Scientist: The target is a DOMON-like domain-containing protein from Pseudomonadota, possibly just one domain of it. Its sequence is MPARLPACLSLQPHPANPATAVDAVAVSVDLGADGGLQLRYTLSHDGRLRIPPARPPGAADGLWAHTCCEVFVAVAGDTAYREFNFSPSGQWAVYDFADYRRRAPDTALPPPRVDSHDDGTALHLSATLPATALPAVPRGRLLMLGLSVVSEDADGALQYWALRHPTAQADFHDRRSFALALALPAATTREHA

Our starting design, a 63-residue minibinder, is MSEKLDFQFEVYEPDENGNLEEPIGLAFPGVESKEEAIKLVKDNLKDLSKETLEKIFKKIRES

In silico complex, binder last:
Amino acid sequence: MPARLPACLSLQPHPANPATAVDAVAVSVDLGADGGLQLRYTLSHDGRLRIPPARPPGAADGLWAHTCCEVFVAVAGDTAYREFNFSPSGQWAVYDFADYRRRAPDTALPPPRVDSHDDGTALHLSATLPATALPAVPRGRLLMLGLSVVSEDADGALQYWALRHPTAQADFHDRRSFALALALPAATTREHA
Amino acid sequence: MSEKLDFQFEVYEPDENGNLEEPIGLAFPGVESKEEAIKLVKDNLKDLSKETLEKIFKKIRES
């Protein structure tokens, strides 16, 4: 009997940027045996989704200017958070913040793995985060996840998908949009004396 | 002997017009008891509305 995280969560497009090429975004989150995260994004589209072409795996900036899948992570109650960006190209980015949009120094982290496949009606992107890429979660605390997607249509227009949109313009950094609360298993939250 | 619970659910609090204002997903794999799950919610999700918290607690108790 597998231990399972939530079923696929539906993301909502921000109303200031109504849906075009993509009409549904679903995200599933699973725990790996090492305590890392396996994320699977499905973007259902009509063929007008602009998909970044494959590139050598590696870190890159500005991925969010094009179709891009994202997860934000923060320990509940902490002002600090981490942003992960995953491009269909196989490139990725990781940014640390000490508070709302205030960058912290870069942290050397193990790289995420990003794989994607477009079947003509849906783009499927999977991202694997090793446990050590996640912030340490003290015992009795929750990890809060913000799940989001930027979709670019054939006209170059961007739409912004998230669990929750608390502001009049899309803002994935607003902590109110970190709306998935995850209780990590004891292997990642327990302290040894 | 410990007993572990696995549950997941979404709890949304609609506003006066039926629009959702506080969507929250919960994923508590391997939590030791319903009491532990309730404590985690109380300790970490204090900013949710009273109505949303009551819905969460009901779902945990009924799981």

Where does it sit?

Colleague: Along an exposed strand edge. In the binder's second strand, G25 and A27 form backbone hydrogen bonds with target A179, A181 and A183. Binder F28, L40, N44 and L45 gather around target L142, while the binder's first strand lies against the target's N-terminal stretch. All structures and outcomes here are computed, not measured.

Scientist: Does mutating the binder from F to K at position 28 do anything to binding?

Colleague: Yes, it weakens predicted binding sharply. F28 rests against target L142 and A183, and the lysine variant has no reliable docked arrangement. A charge probably suits that nonpolar patch poorly.

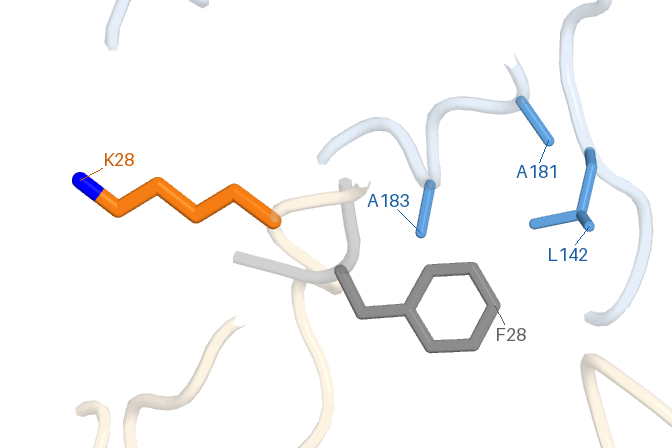
F to K at position 28 near target L142, A181 and A183, with the old side chain gray, the new one orange and target residues blue. Each close-up shows one of several predicted models, with close polar atoms joined by dashes; the text follows the consensus of the predictions, so the two can differ.

Scientist: Do E to W at position 21, G to Y at 25 and N to V at 44 together cost us anything?

Colleague: Yes, much of the predicted binding, and the binder's placement becomes uncertain. E21 only grazes target R164, but G25 pairs with the target strand, where tyrosine may not fit. Valine also cannot reproduce N44's side-chain hydrogen bonds to the backbone of target G140 and L142. The three effects can't be separated.

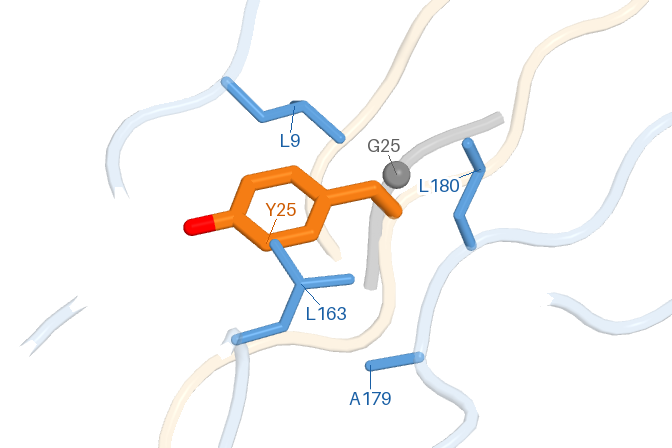
G to Y at position 25, with target L9, L163, A179 and L180.

Scientist: Is it favourable to combine E to A at position 10, E to D at 22 and L to I at 40?

Colleague: No, the prediction is strongly unfavourable, with no dependable complex. Binder E10 lies against target L9, E22 brushes R164, and L40 covers G140 and L142. Shortening one contacting side chain or reshaping another could loosen the fit, but none is tested alone here.

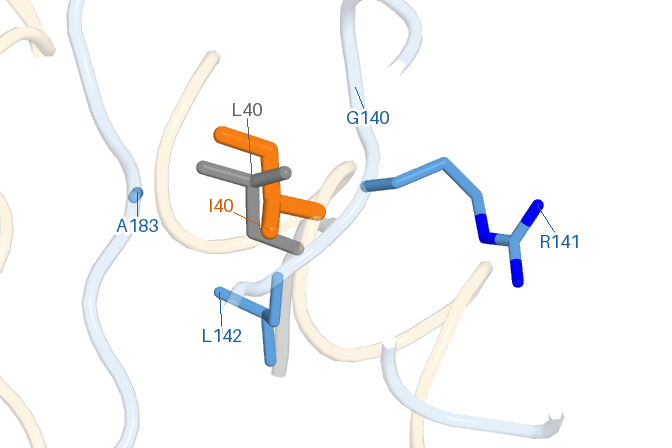
L to I at position 40, with target G140, R141, L142 and A183.

Scientist: I only have budget for variants that improve binding. Does F to N at position 28 qualify?

Colleague: It doesn't; expected binding falls steeply and the docking is unresolved. Asparagine is uncharged, so charge alone seems not to be the problem at this position. The patch at target L142 and A183 apparently needs nonpolar bulk.

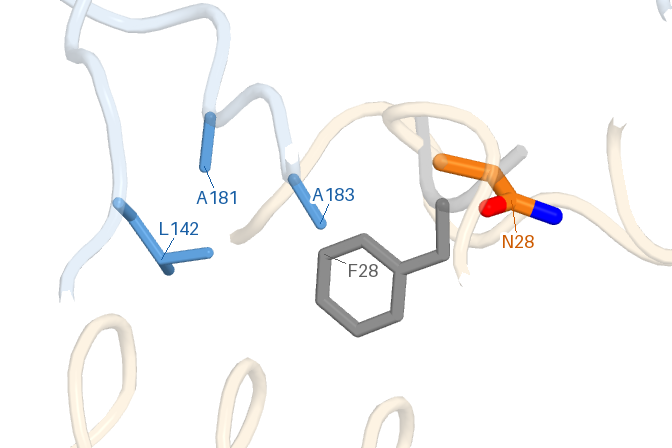
F to N at position 28, overlaid on the earlier design's pose, with target L142, A181 and A183.

Scientist: Does Q to V at position 8 leave binding better or worse than in the best design so far?

Colleague: Better, by prediction, so it carries forward. Glutamine touches target L5, P6 and A7, whereas valine keeps only L5 and P6. The gain may come from valine's preference for strands and its compact, nonpolar fit against those residues.

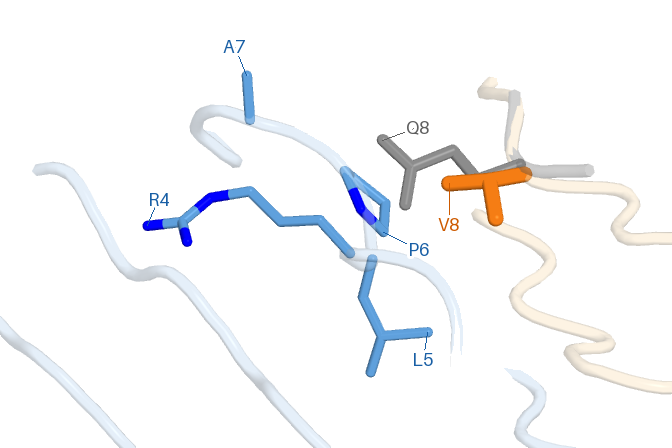
Q to V at position 8, with target R4, L5, P6 and A7.

Scientist: On that background, does F to L at position 28 affect binding at all?

Colleague: Not really, it's modelled as neutral, so F28 stays. Leucine keeps target L142 and A183 but gives up A181. The binder shifts, with its E22 gaining a salt bridge to target R164 while its E21 and P23 lose hold of that residue. An aromatic ring appears dispensable if the replacement is hydrophobic.

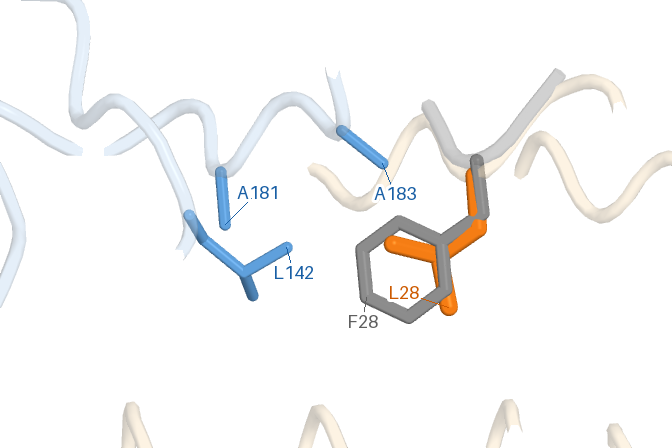
F to L at position 28, with target L142, A181 and A183.

Scientist: Is there a cost to S to K at position 2?

Colleague: Yes, a large predicted loss. Neither residue makes lasting contact with the target from this loop, though binder F28 loses its contact with target L142. The contacts don't explain how that effect travels.

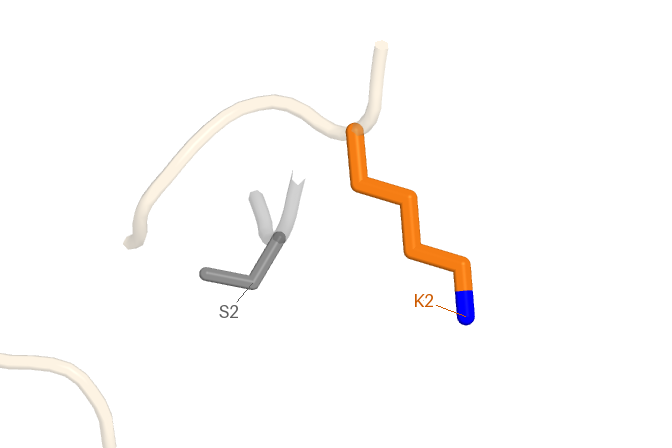
S to K at position 2, with the old binder overlaid on the new pose and no target residue close enough to draw.

Scientist: Would you call K to L at position 4 favourable?

Colleague: No, it computes as very unfavourable. Neither side chain engages the target steadily. Elsewhere, binder V8 trades target P6 for A3 and A7, binder P29 gains A183, and binder E21 and P23 let go of target R164. Any effect seems indirect, and its cause is unclear.

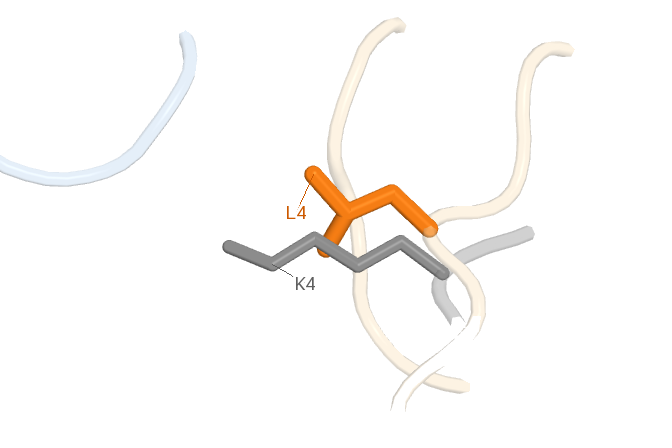
K to L at position 4, with no target residue close enough to draw.

Scientist: Does a variant with E to A at position 22, A to P at 27 and P to E at 29 earn a place in the budget?

Colleague: It doesn't; predicted binding plunges, leaving no trustworthy arrangement. Binder A27 pairs with target A181 and A183, and proline lacks the backbone NH that such pairing uses. Glutamate at 29 brings charge where proline meets target L5 and L31, while E22 has little contact to lose. Broken pairing is plausible, but not isolated.

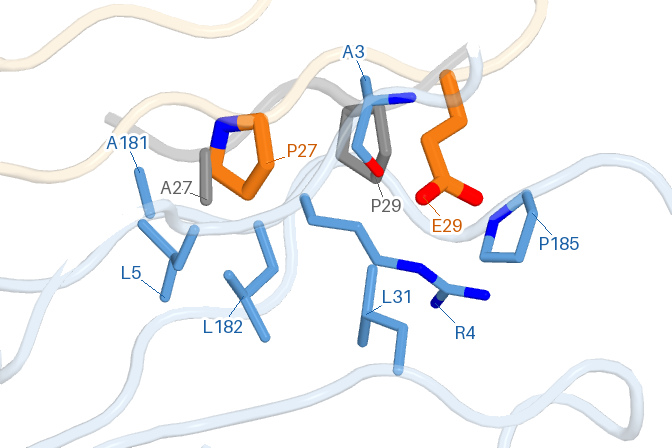
A to P at position 27 and P to E at 29, with target residues including L5, L31, A181 and L182.

Scientist: Are we better or worse off with V to K at position 8, A to L at 27 and L to R at 40?

Colleague: Far worse in the prediction, which finds no convincing fit. Charges replace binder V8, beside target L5 and P6, and binder L40, beside target G140 and L142. Leucine may also crowd the strand pairing at 27. Any of these could contribute.

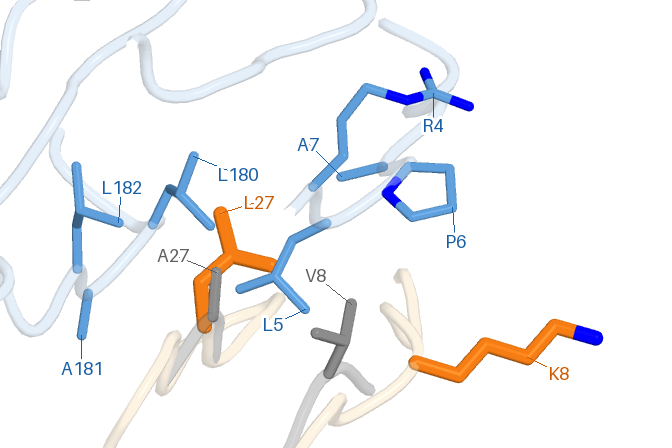
A to L at position 27 and V to K at 8, with target residues including L5, P6, A181 and L182.

Scientist: Does L to I at position 26 do anything?

Colleague: Yes, it strengthens predicted binding and joins V8 in the best design so far. Both side chains only skim target L180 and A181. Elsewhere, binder D6 gains a salt bridge with target R4, V8 moves from target L5 and P6 to A7, and binder A27 leaves L5. Isoleucine, branched close to the backbone, may help by steadying the pairing strand.

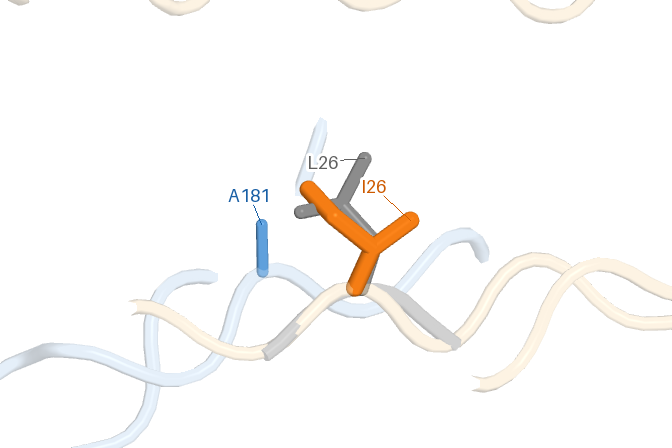
L to I at position 26, with target A181.

Scientist: With I26 in place, does F to L at position 28 cost anything?

Colleague: No, computed binding holds, and without a gain F28 remains. Leucine again retains target L142 and A183 but not A181. Binder L45 loses target L142, while binder V8, I24 and A27 pick up target L5, R164 and L182, respectively, perhaps compensating.

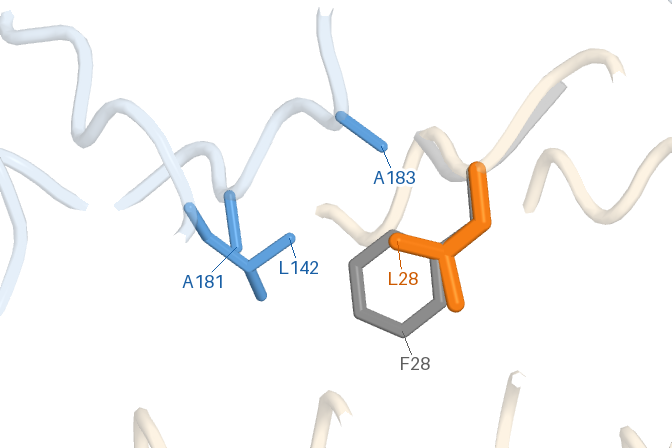
F to L at position 28 in the I26 design, with target L142, A181 and A183.

Scientist: And is K to L at position 4 favourable on this background?

Colleague: No, it is again predicted to be much worse. The position still has no stable target contact, but this time binder N44 loses its hydrogen bond to the backbone of target L142. Lysine may matter to the binder's own structure, though the contacts can't establish that.

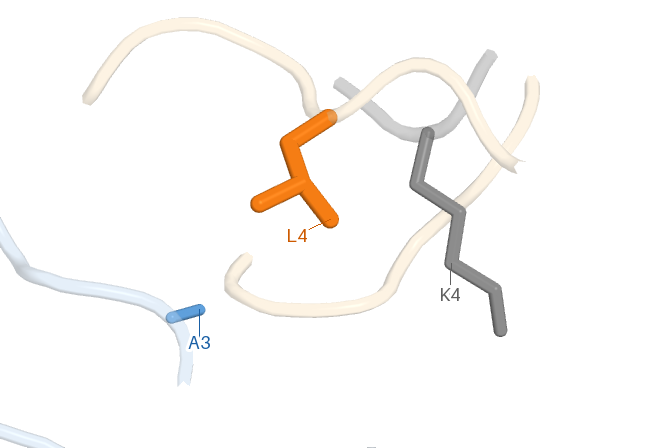
K to L at position 4, with the old binder overlaid on the new pose and target A3 shown.

Scientist: Does V to K at position 8, by itself, qualify as an improvement?

Colleague: It doesn't; modelled binding goes down. Valine sits against target A3, R4 and A7. Lysine instead meets target L5, including a backbone hydrogen bond, and forms a salt bridge with target D30. Meanwhile binder D6 stops nestling against target R4, and binder P29 leaves L5. The new polar bonds, and an added contact from binder I24 to target R164, apparently don't repay the lost fit.

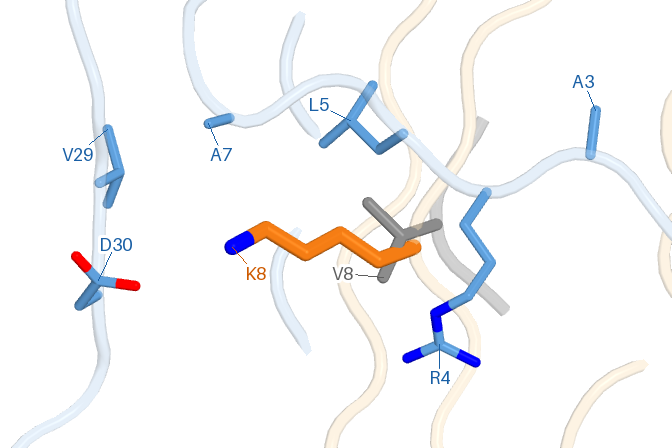
V to K at position 8, with target A3, R4, L5, A7, V29 and D30.

Scientist: How do E to D at position 22, D to E at 47 and S to P at 49 compare with the best design so far?

Colleague: Predicted binding is better, and all three are kept. Aspartate at 22 lies against target R164, as glutamate does, while loop positions 47 and 49 have no sustained target contact before or after. Binder P23 gains contact with target L163 and a backbone hydrogen bond to R164, and binder V8 regains target L5. The shorter acid might let the strand settle closer, or proline might stiffen the loop, but the credit belongs to the set.

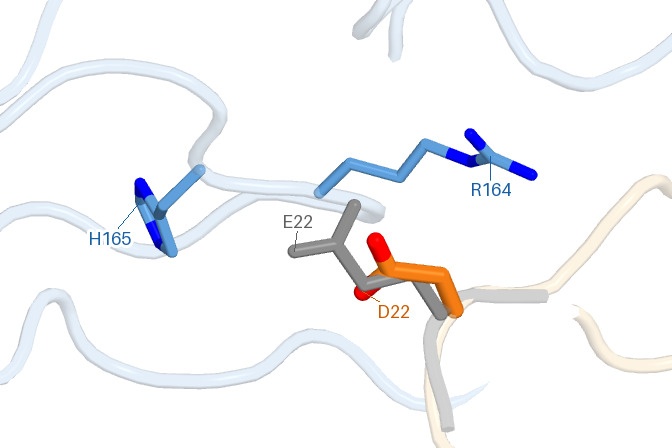
E to D at position 22, with target R164 and H165.

Scientist: Do E to I at position 16, F to Y at 28 and L to I at 45 change binding?

Colleague: Yes, they greatly weaken it in the model, and no clear binding position emerges. Binder E16 hardly reaches target H165, but F28 and L45 share target L142 and A181, with L45 also meeting M144. An added hydroxyl or altered branching might disturb this hydrophobic cluster; the variant can't tell us which mutation matters.

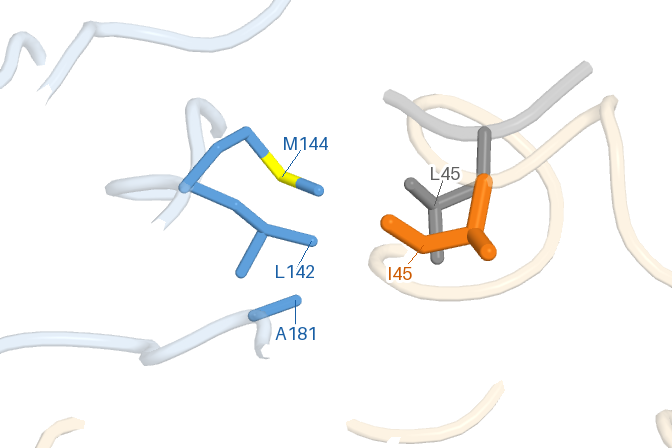
L to I at position 45, with target L142, M144 and A181.

Scientist: Do we lose anything with D to A at position 6, V to A at 8 and E to M at 10?

Colleague: Yes, expected binding drops heavily, and the complex is poorly defined. Alanine cannot make D6's salt bridge with target R4, and offers less surface than V8 to target A3, R4, L5 and A7. Methionine also alters the side chain facing target L9. Together, they probably loosen the binder's first strand from the target.

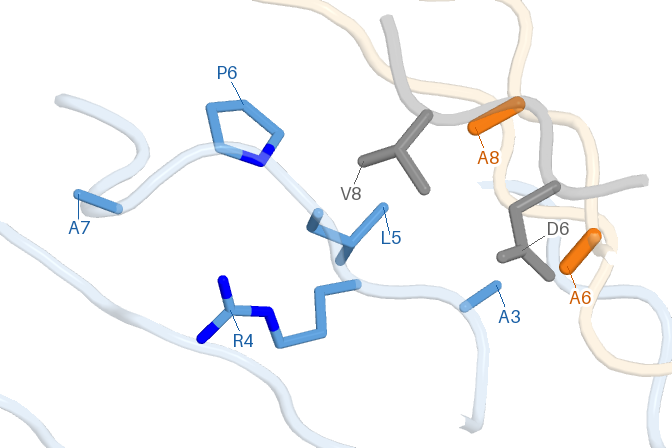
V to A at position 8 and D to A at 6, with target A3, R4, L5, P6 and A7.

Scientist: Is the combination of V to H at position 8, I to Y at 24 and A to G at 27 favourable?

Colleague: No, it is predicted to be far worse, with no credible docking. Bulkier rings replace V8, against the target's N-terminal stretch, and I24, against target R164. Glycine can still hydrogen-bond, but its flexibility may weaken the pairing with target A181 and A183. Their separate contributions are unknown.

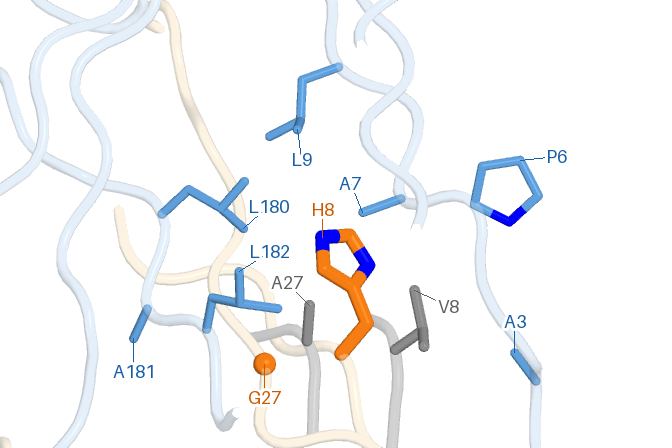
V to H at position 8 and A to G at 27, overlaid on the earlier design's pose, with target residues including A3, P6, A7 and A181.

Scientist: Which design comes out best overall?

Colleague: The one carrying V8, D22, I26, E47 and P49. It is predicted to bind far better than the start, with a confidently modelled interface. Its sequence is MSEKLDFVFEVYEPDENGNLEDPIGIAFPGVESKEEAIKLVKDNLKELPKETLEKIFKKIRES

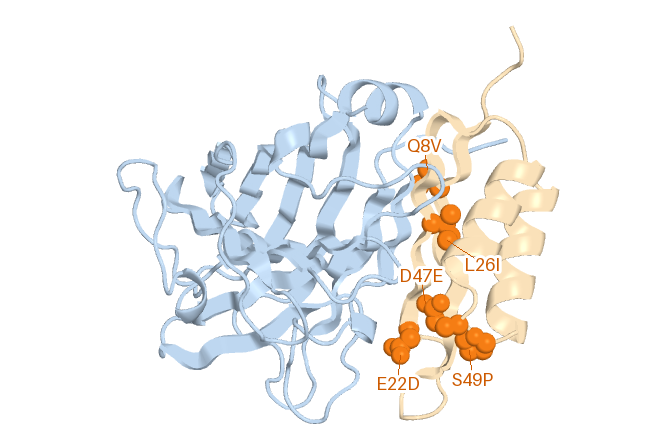
The whole final complex, with the target pale blue, the binder pale orange and side chains that differ from the start as orange spheres.

Scientist: So what does this target want from a binder?

Colleague: The predictions favour a strand that pairs with target A179, A181 and A183, here through small residues at binder 25 and 27, with isoleucine between them. Target L142 and its neighbours suit a hydrophobic cluster: phenylalanine or leucine at binder 28, supported by L40 and L45, with N44 hydrogen-bonding to the target loop.

Along the target's N-terminal stretch, compact valine is favoured at binder 8, with E10 and P29 also making contact. Acidic side chains meet the flanking arginines: binder D6 bridges to target R4, and binder E13 to target R164, which binder D22, P23 and I24 also contact.

The predictions disfavour lysine or asparagine at binder 28 and lysine at 8. They also warn against lysine at 2 and leucine at 4, although neither contacts the target steadily. Bulky residues or proline at the pairing positions look risky too, but that evidence comes only from combined mutations.